# Side-chain changes in a minibinder against RPABC1

The target is RPABC1, a subunit of DNA-directed RNA polymerases I, II and III from Schizosaccharomyces pombe.

Target sequence: MSAEEKNIVRVFRAWKTAHQLVHDRGYGVSQAELDLTLDQFKAMHCGMGRNLDRTTLSFYAKPSNDSNKGTIYIEFAKEPSVGIKEMRTFVHTLGDHNHKTGILIYANSMTPSAAKIIATVTGQFTIETFQESDLIVNITHHELVPKHILLSPDEKKELLDRYKLRETQLPRIQLADPVARYLGLKRGEVVKIVRRSETSGRYNSYRICA

Starting binder sequence: DMWEELRKKIKNILEYFKQTNPEIDTDLMKKYAAEIDSAEGFRKWYKKLKEEFKNYPKALSLAKFIFEELGEVYQ

Modelled complex:
């Protein structure tokens, strides 16, 4: 496989994982998008020249229900390394199109200055970043990774009230945990982890994101 | 180097599963992964693990997942 063909496969897998991620977060993603083949991806994004056109990779999605979490926008950075200019352009796009959450996917690196911009706009937007290499395998698809279900604020409150618990009594999931990043968990959010055991069948446990 | 990238990716995936599934001998999988330097080496890695873990379905499932998912990029 040539270097360009390998790059196309690598980006296709990250793109496919990004659609799965957006779908698993409760946004509307069509089955056609989820089931897109490599050949269809090449036809849509490589043009006649067989070079990947990264400018065509961006997409957005609306929540599947009538929640107020707004739209999510996913962009593959044009530049392998993301600096201040690229991050400011991304933030402008979010504002211009009224996206509440943005995910910027980059090939190589992000400068500390670009990363600092995220903090300056946290009140207006939720901005997440992934390196492409982090998305070429969707680890949540392995059977040993149980389903994680993000609780709403009301569901979190109900959980704590039902079991007479304080937040400090819940076991933790780290912000850096790959599943926490996949789901976009924020500090204080609670996930329900659904497992099966041979002795009890299905059981649930809960963790709070730290 | 593409094979250094593959070895690093395998190592990172295995580290996550070590933390969440300590009963799986991920350290042995990492040890054998250090020897991967070619597509043939990657196939040999999986073949060796299939034999080592033939009676350990969780370990075999993880090895198969890593081999198949990364094989689409590195083979």

All structures and changes in binding described here are computed predictions, not measurements.

1. Q: What happens when the binder loses two hydroxyl groups, through Y16F in helix 1 and Y32F in helix 2?

A: Predicted affinity decreases sharply, so the starting design stays. Binder Y16 rests against target I139 and P178, while Y32 has no stable contact. The mutant cannot be placed reliably on the target, and neither change can be singled out.

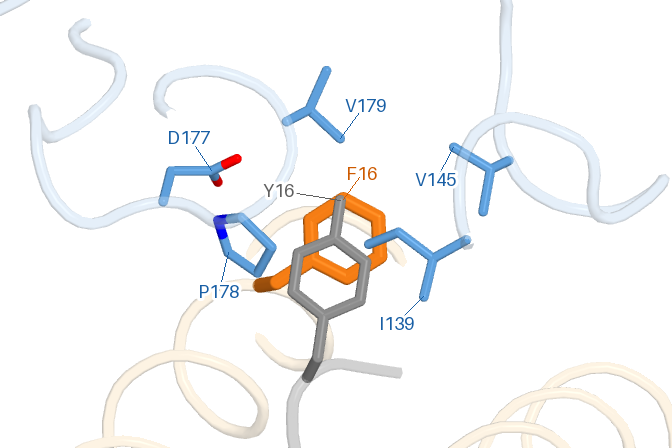
Y16F near target I139, V145 and P178, with the old side chain gray, the new one orange and target residues blue. These views use one predicted model apiece and draw its polar contacts as dashes; only those that persist from model to model count as bonds in the text.

2. Q: How do M2D and K9Q in helix 1 fare alongside F65W in helix 4?

A: The mutant is predicted to bind better and becomes the best design so far. Binder D2 replaces packing against target K6 with salt bridges to K6 and R10. Binder Q9 keeps the hydrogen bond to the backbone of target S133, while W65 loses contact with target H141. Charge pairing may help, but the changes are not separated.

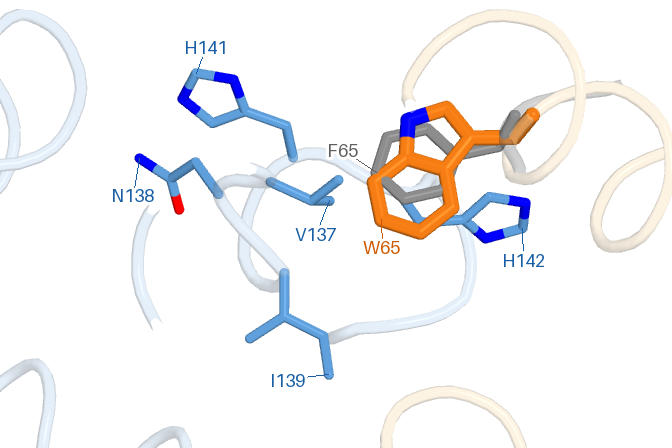
F65W beside target V137, I139, H141 and H142.

3. Q: What if W65F alone puts phenylalanine back?

A: Predicted affinity increases, and the change is carried forward with D2 and Q9. Either ring touches target V137, I139 and H142, but phenylalanine also meets H141. The smaller ring seems to fit this largely nonpolar patch better.

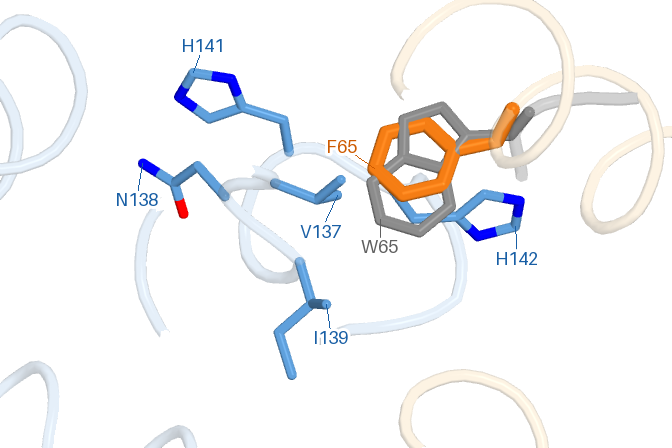
W65F beside target V137, I139, H141 and H142.

4. Q: What does E69Y, a ring for an acid in helix 4, do?

A: It is strongly disfavored by the calculation. Binder E69 forms a salt bridge and a backbone hydrogen bond with target R13. Tyrosine lies against R13 and hydrogen-bonds to target H141, which apparently cannot repay the lost charge pair.

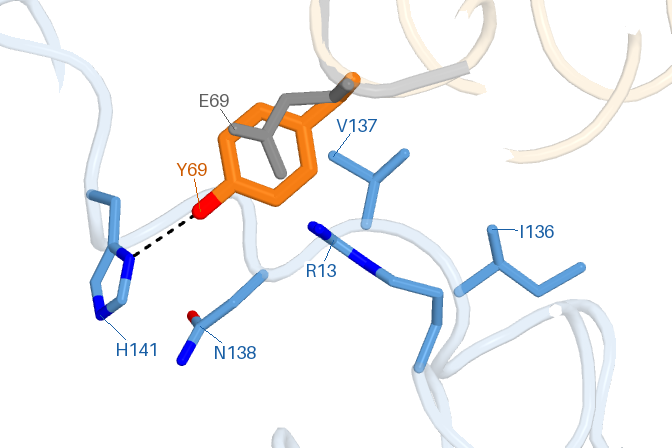
E69Y with target R13, V137 and H141.

5. Q: And a larger ring at that position, E69W?

A: This is also expected to reduce affinity greatly. Tryptophan touches target R13 and V137 without the salt bridge, and binder L62 and F65 lose contact with target H142 and H141, respectively. Both aromatic mutants suggest that an acid suits this spot better than a bulky ring.

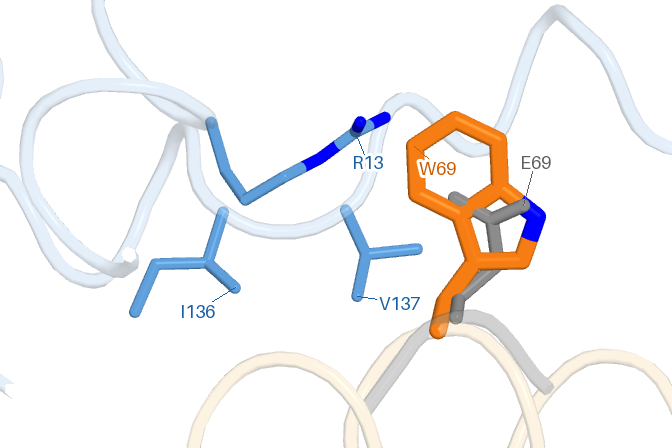
E69W with target R13, I136 and V137.

6. Q: What follows from L62Q, a polar change in helix 4?

A: The mutant is predicted to bind far worse. Binder L62 leans on target H142 and makes a backbone hydrogen bond to it. With glutamine, no dependable binding arrangement emerges. Leucine may help hold helix 4 in place, though the contacts do not establish this.

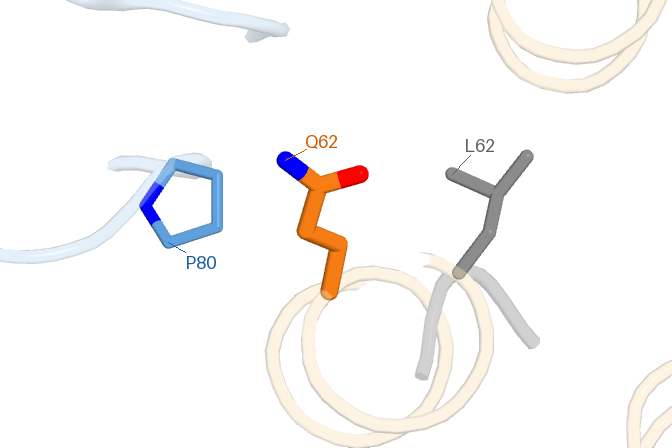
L62Q near target P80, with the old binder laid onto the new pose.

7. Q: How does helix 1 respond to Q9M with I13Q?

A: The pair is predicted to be highly deleterious. Binder M9 touches target S133 and I136 but gives up the hydrogen bond to S133. Binder Q13 still meets target V137, now setting a polar amide against a hydrophobic side chain. Either change could be costly.

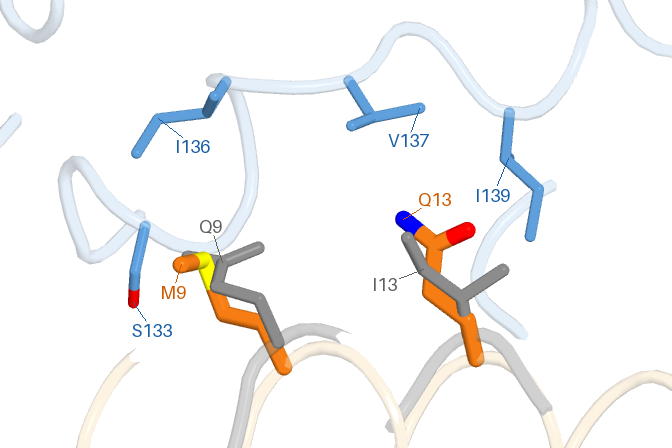
Q9M and I13Q facing target S133, I136, V137 and I139.

8. Q: What about W3D and Q9L in helix 1, plus N21L in the following loop?

A: Predicted affinity falls steeply. Binder L9 cannot keep the hydrogen bond to target S133, while L21 stays against target L144 and binder F17 loses it. Binder W3 only grazes target K6, so any cost of W3D may lie within the binder's own fold.

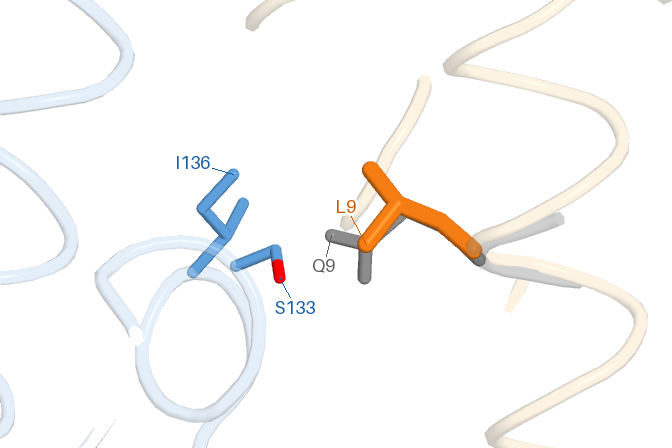
Q9L beside target S133 and I136.

9. Q: What comes of D2M with Q9I in helix 1?

A: The pair is favored by the calculation and gives the new best design so far. Binder M2 trades its salt bridge to target K6 for packing, and I9 rests on target S133 without a hydrogen bond. Nearby, binder E5 gains a salt bridge to target R10, and binder K8 a hydrogen bond to target Q131. The helix may sit better overall, though neither change earns the credit alone.

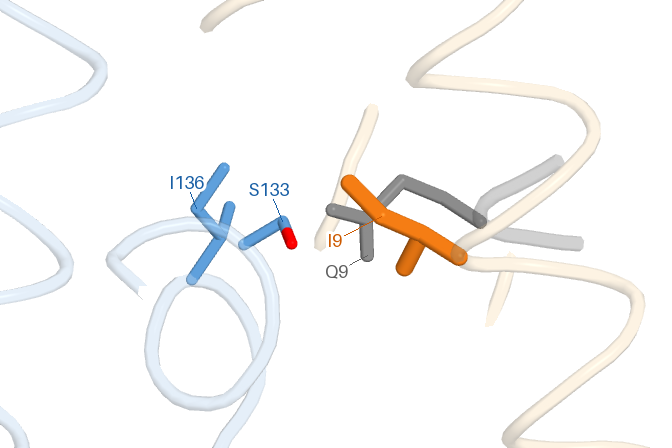
Q9I beside target S133 and I136.

10. Q: How do E5R in helix 1, N21M in the loop and V73W in helix 4 combine?

A: They are expected to reduce affinity severely, and the mutant's placement is uncertain. E5R puts a positive charge where the binder paired with target R10, and V73W adds bulk where valine met target V9 and R10. Repulsion and crowding are plausible but untested separately.

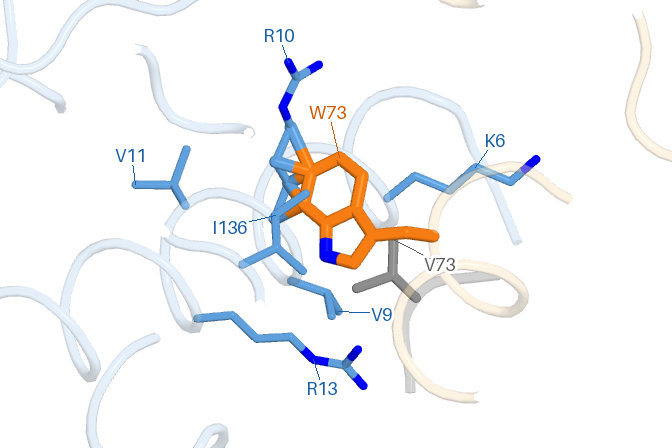
V73W with target K6, V9, R10 and R13.

11. Q: What results from E5D and Y16W in helix 1, with Y74Q in helix 4?

A: The calculation strongly disfavors this mutant. Binder D5 keeps the salt bridge to target R10 but loses packing on R10 and S133. Binder W16 adds target V145 and a hydrogen bond to D177, and binder position 74 stays peripheral. Binder L62 and E69 lose backbone hydrogen bonds, so local gains may come at the expense of helix 4.

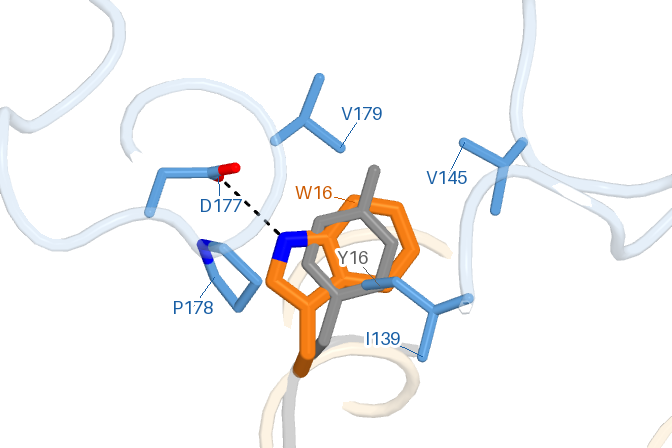
Y16W among target I139, V145, D177, P178 and V179.

12. Q: What does Y16F do by itself?

A: It is predicted to be roughly neutral, and Y16 is retained. Phenylalanine keeps target I139, P178 and V179 and adds V145, so the hydroxyl appears dispensable. This points to Y32F, or the combination, in the first mutant, although the background differs.

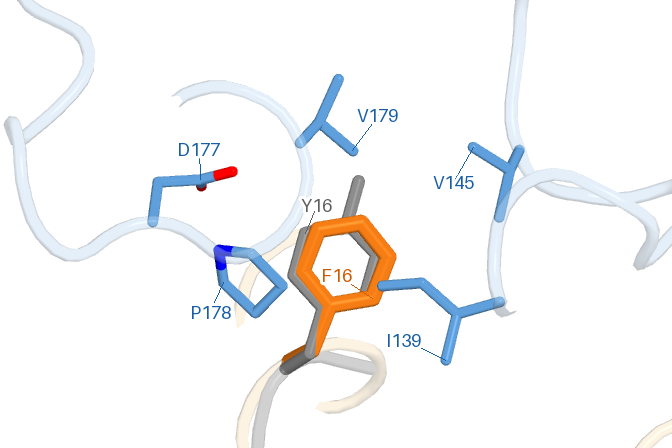
Y16F among target I139, V145, P178 and V179.

13. Q: What if E5D is paired with E72P, near the end of helix 4?

A: Predicted affinity decreases. Binder D5 again holds its salt bridge with less packing, while P72 loses the salt bridge to target R13 and only brushes the surface. Proline may also distort the helix, but its share of the loss is unknown.

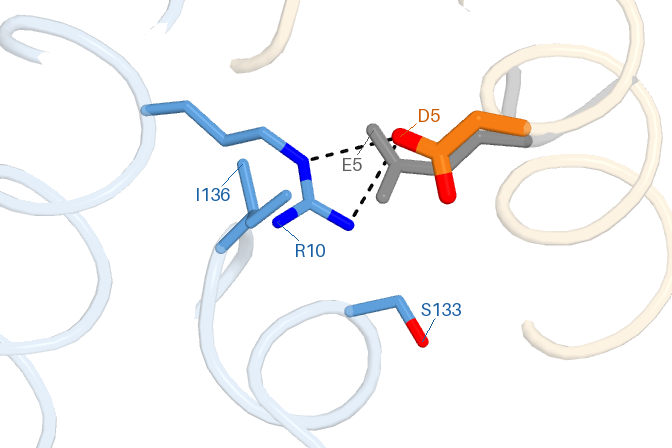
E5D with target R10, S133 and I136.

14. Q: How does helix 4 take S61N with L70R?

A: Binding is predicted to be far worse, with no trustworthy model of the complex. Binder S61 hydrogen-bonds to target H142 and E143, and binder L70 sits against target V137. Asparagine may be too long for the former site, and arginine too polar for the latter.

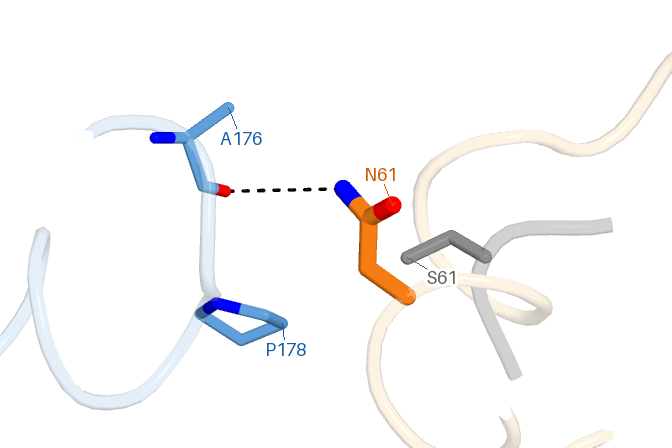
S61N near target A176 and P178, with the old binder laid onto the new pose.

15. Q: What is the effect of charging the loop with N21E?

A: Predicted affinity is about unchanged, so N21 stays. Both side chains touch target L144, suggesting that this contact does not require the amide.

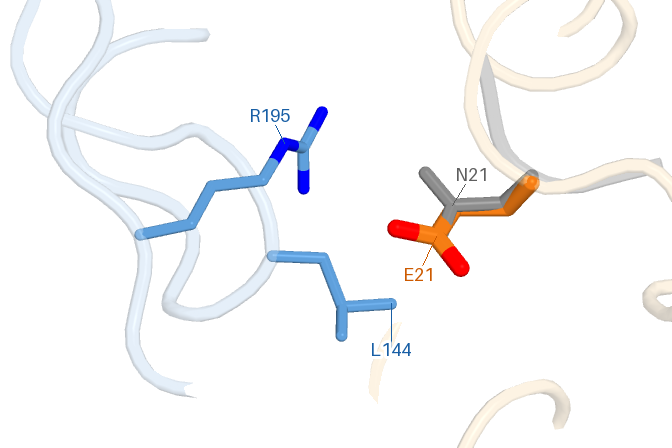
N21E with target L144 and R195.

16. Q: What do S61A and L70M do together in helix 4?

A: They are predicted to be strongly deleterious. Binder A61 keeps the backbone hydrogen bond to target H142 but lacks the hydroxyl that bonded to H142 and E143. Binder M70 adds contact with target I136. The lost hydrogen bonds are a likely cause, although position 61 is never changed alone.

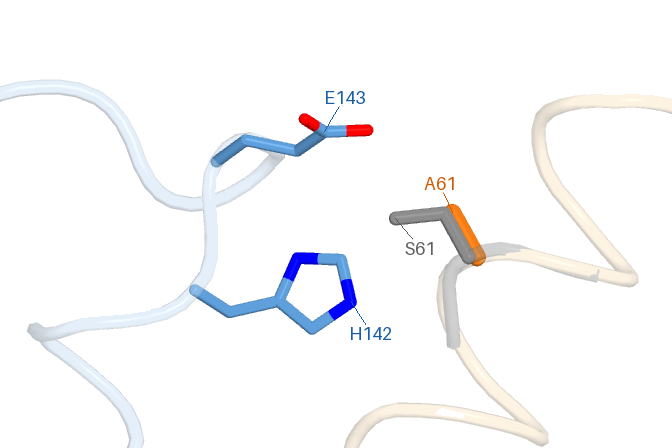
S61A beside target H142 and E143.

The best design overall is mutant 9, which differs from the start only by K9I and is predicted to bind far better: DMWEELRKIIKNILEYFKQTNPEIDTDLMKKYAAEIDSAEGFRKWYKKLKEEFKNYPKALSLAKFIFEELGEVYQ

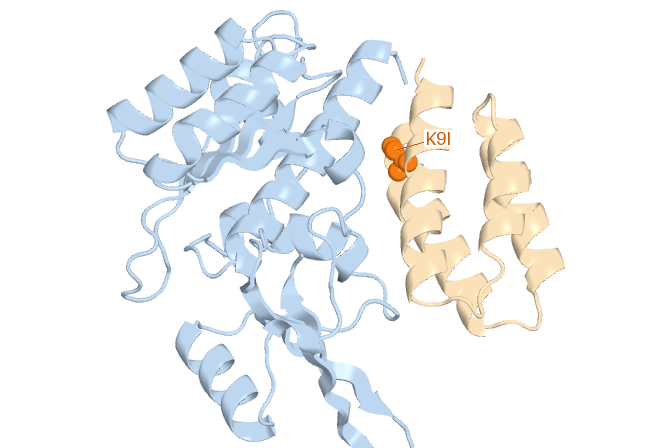
The final complex, with the target pale blue, the binder pale orange and the changed side chain, I9, as orange spheres.

The predictions favor a hydrophobic center, with binder I13, F17, F65 and L70 covering the target stretch from V137 to V145. Binder position 65 prefers phenylalanine to tryptophan, 62 prefers leucine to glutamine, and 9 prefers isoleucine to lysine. Position 16 accepts tyrosine or phenylalanine against target P178, and binder position 21 accepts asparagine or glutamate.

Around that center, they favor glutamate at binder position 69, facing target R13. With less certainty, because these positions change only in combinations, they also favor binder E5 and E72 opposite target R10 and R13, and binder S61 beside target H142 and E143. They argue against aromatic rings at binder position 69, and against adding bulk merely to touch more of the target.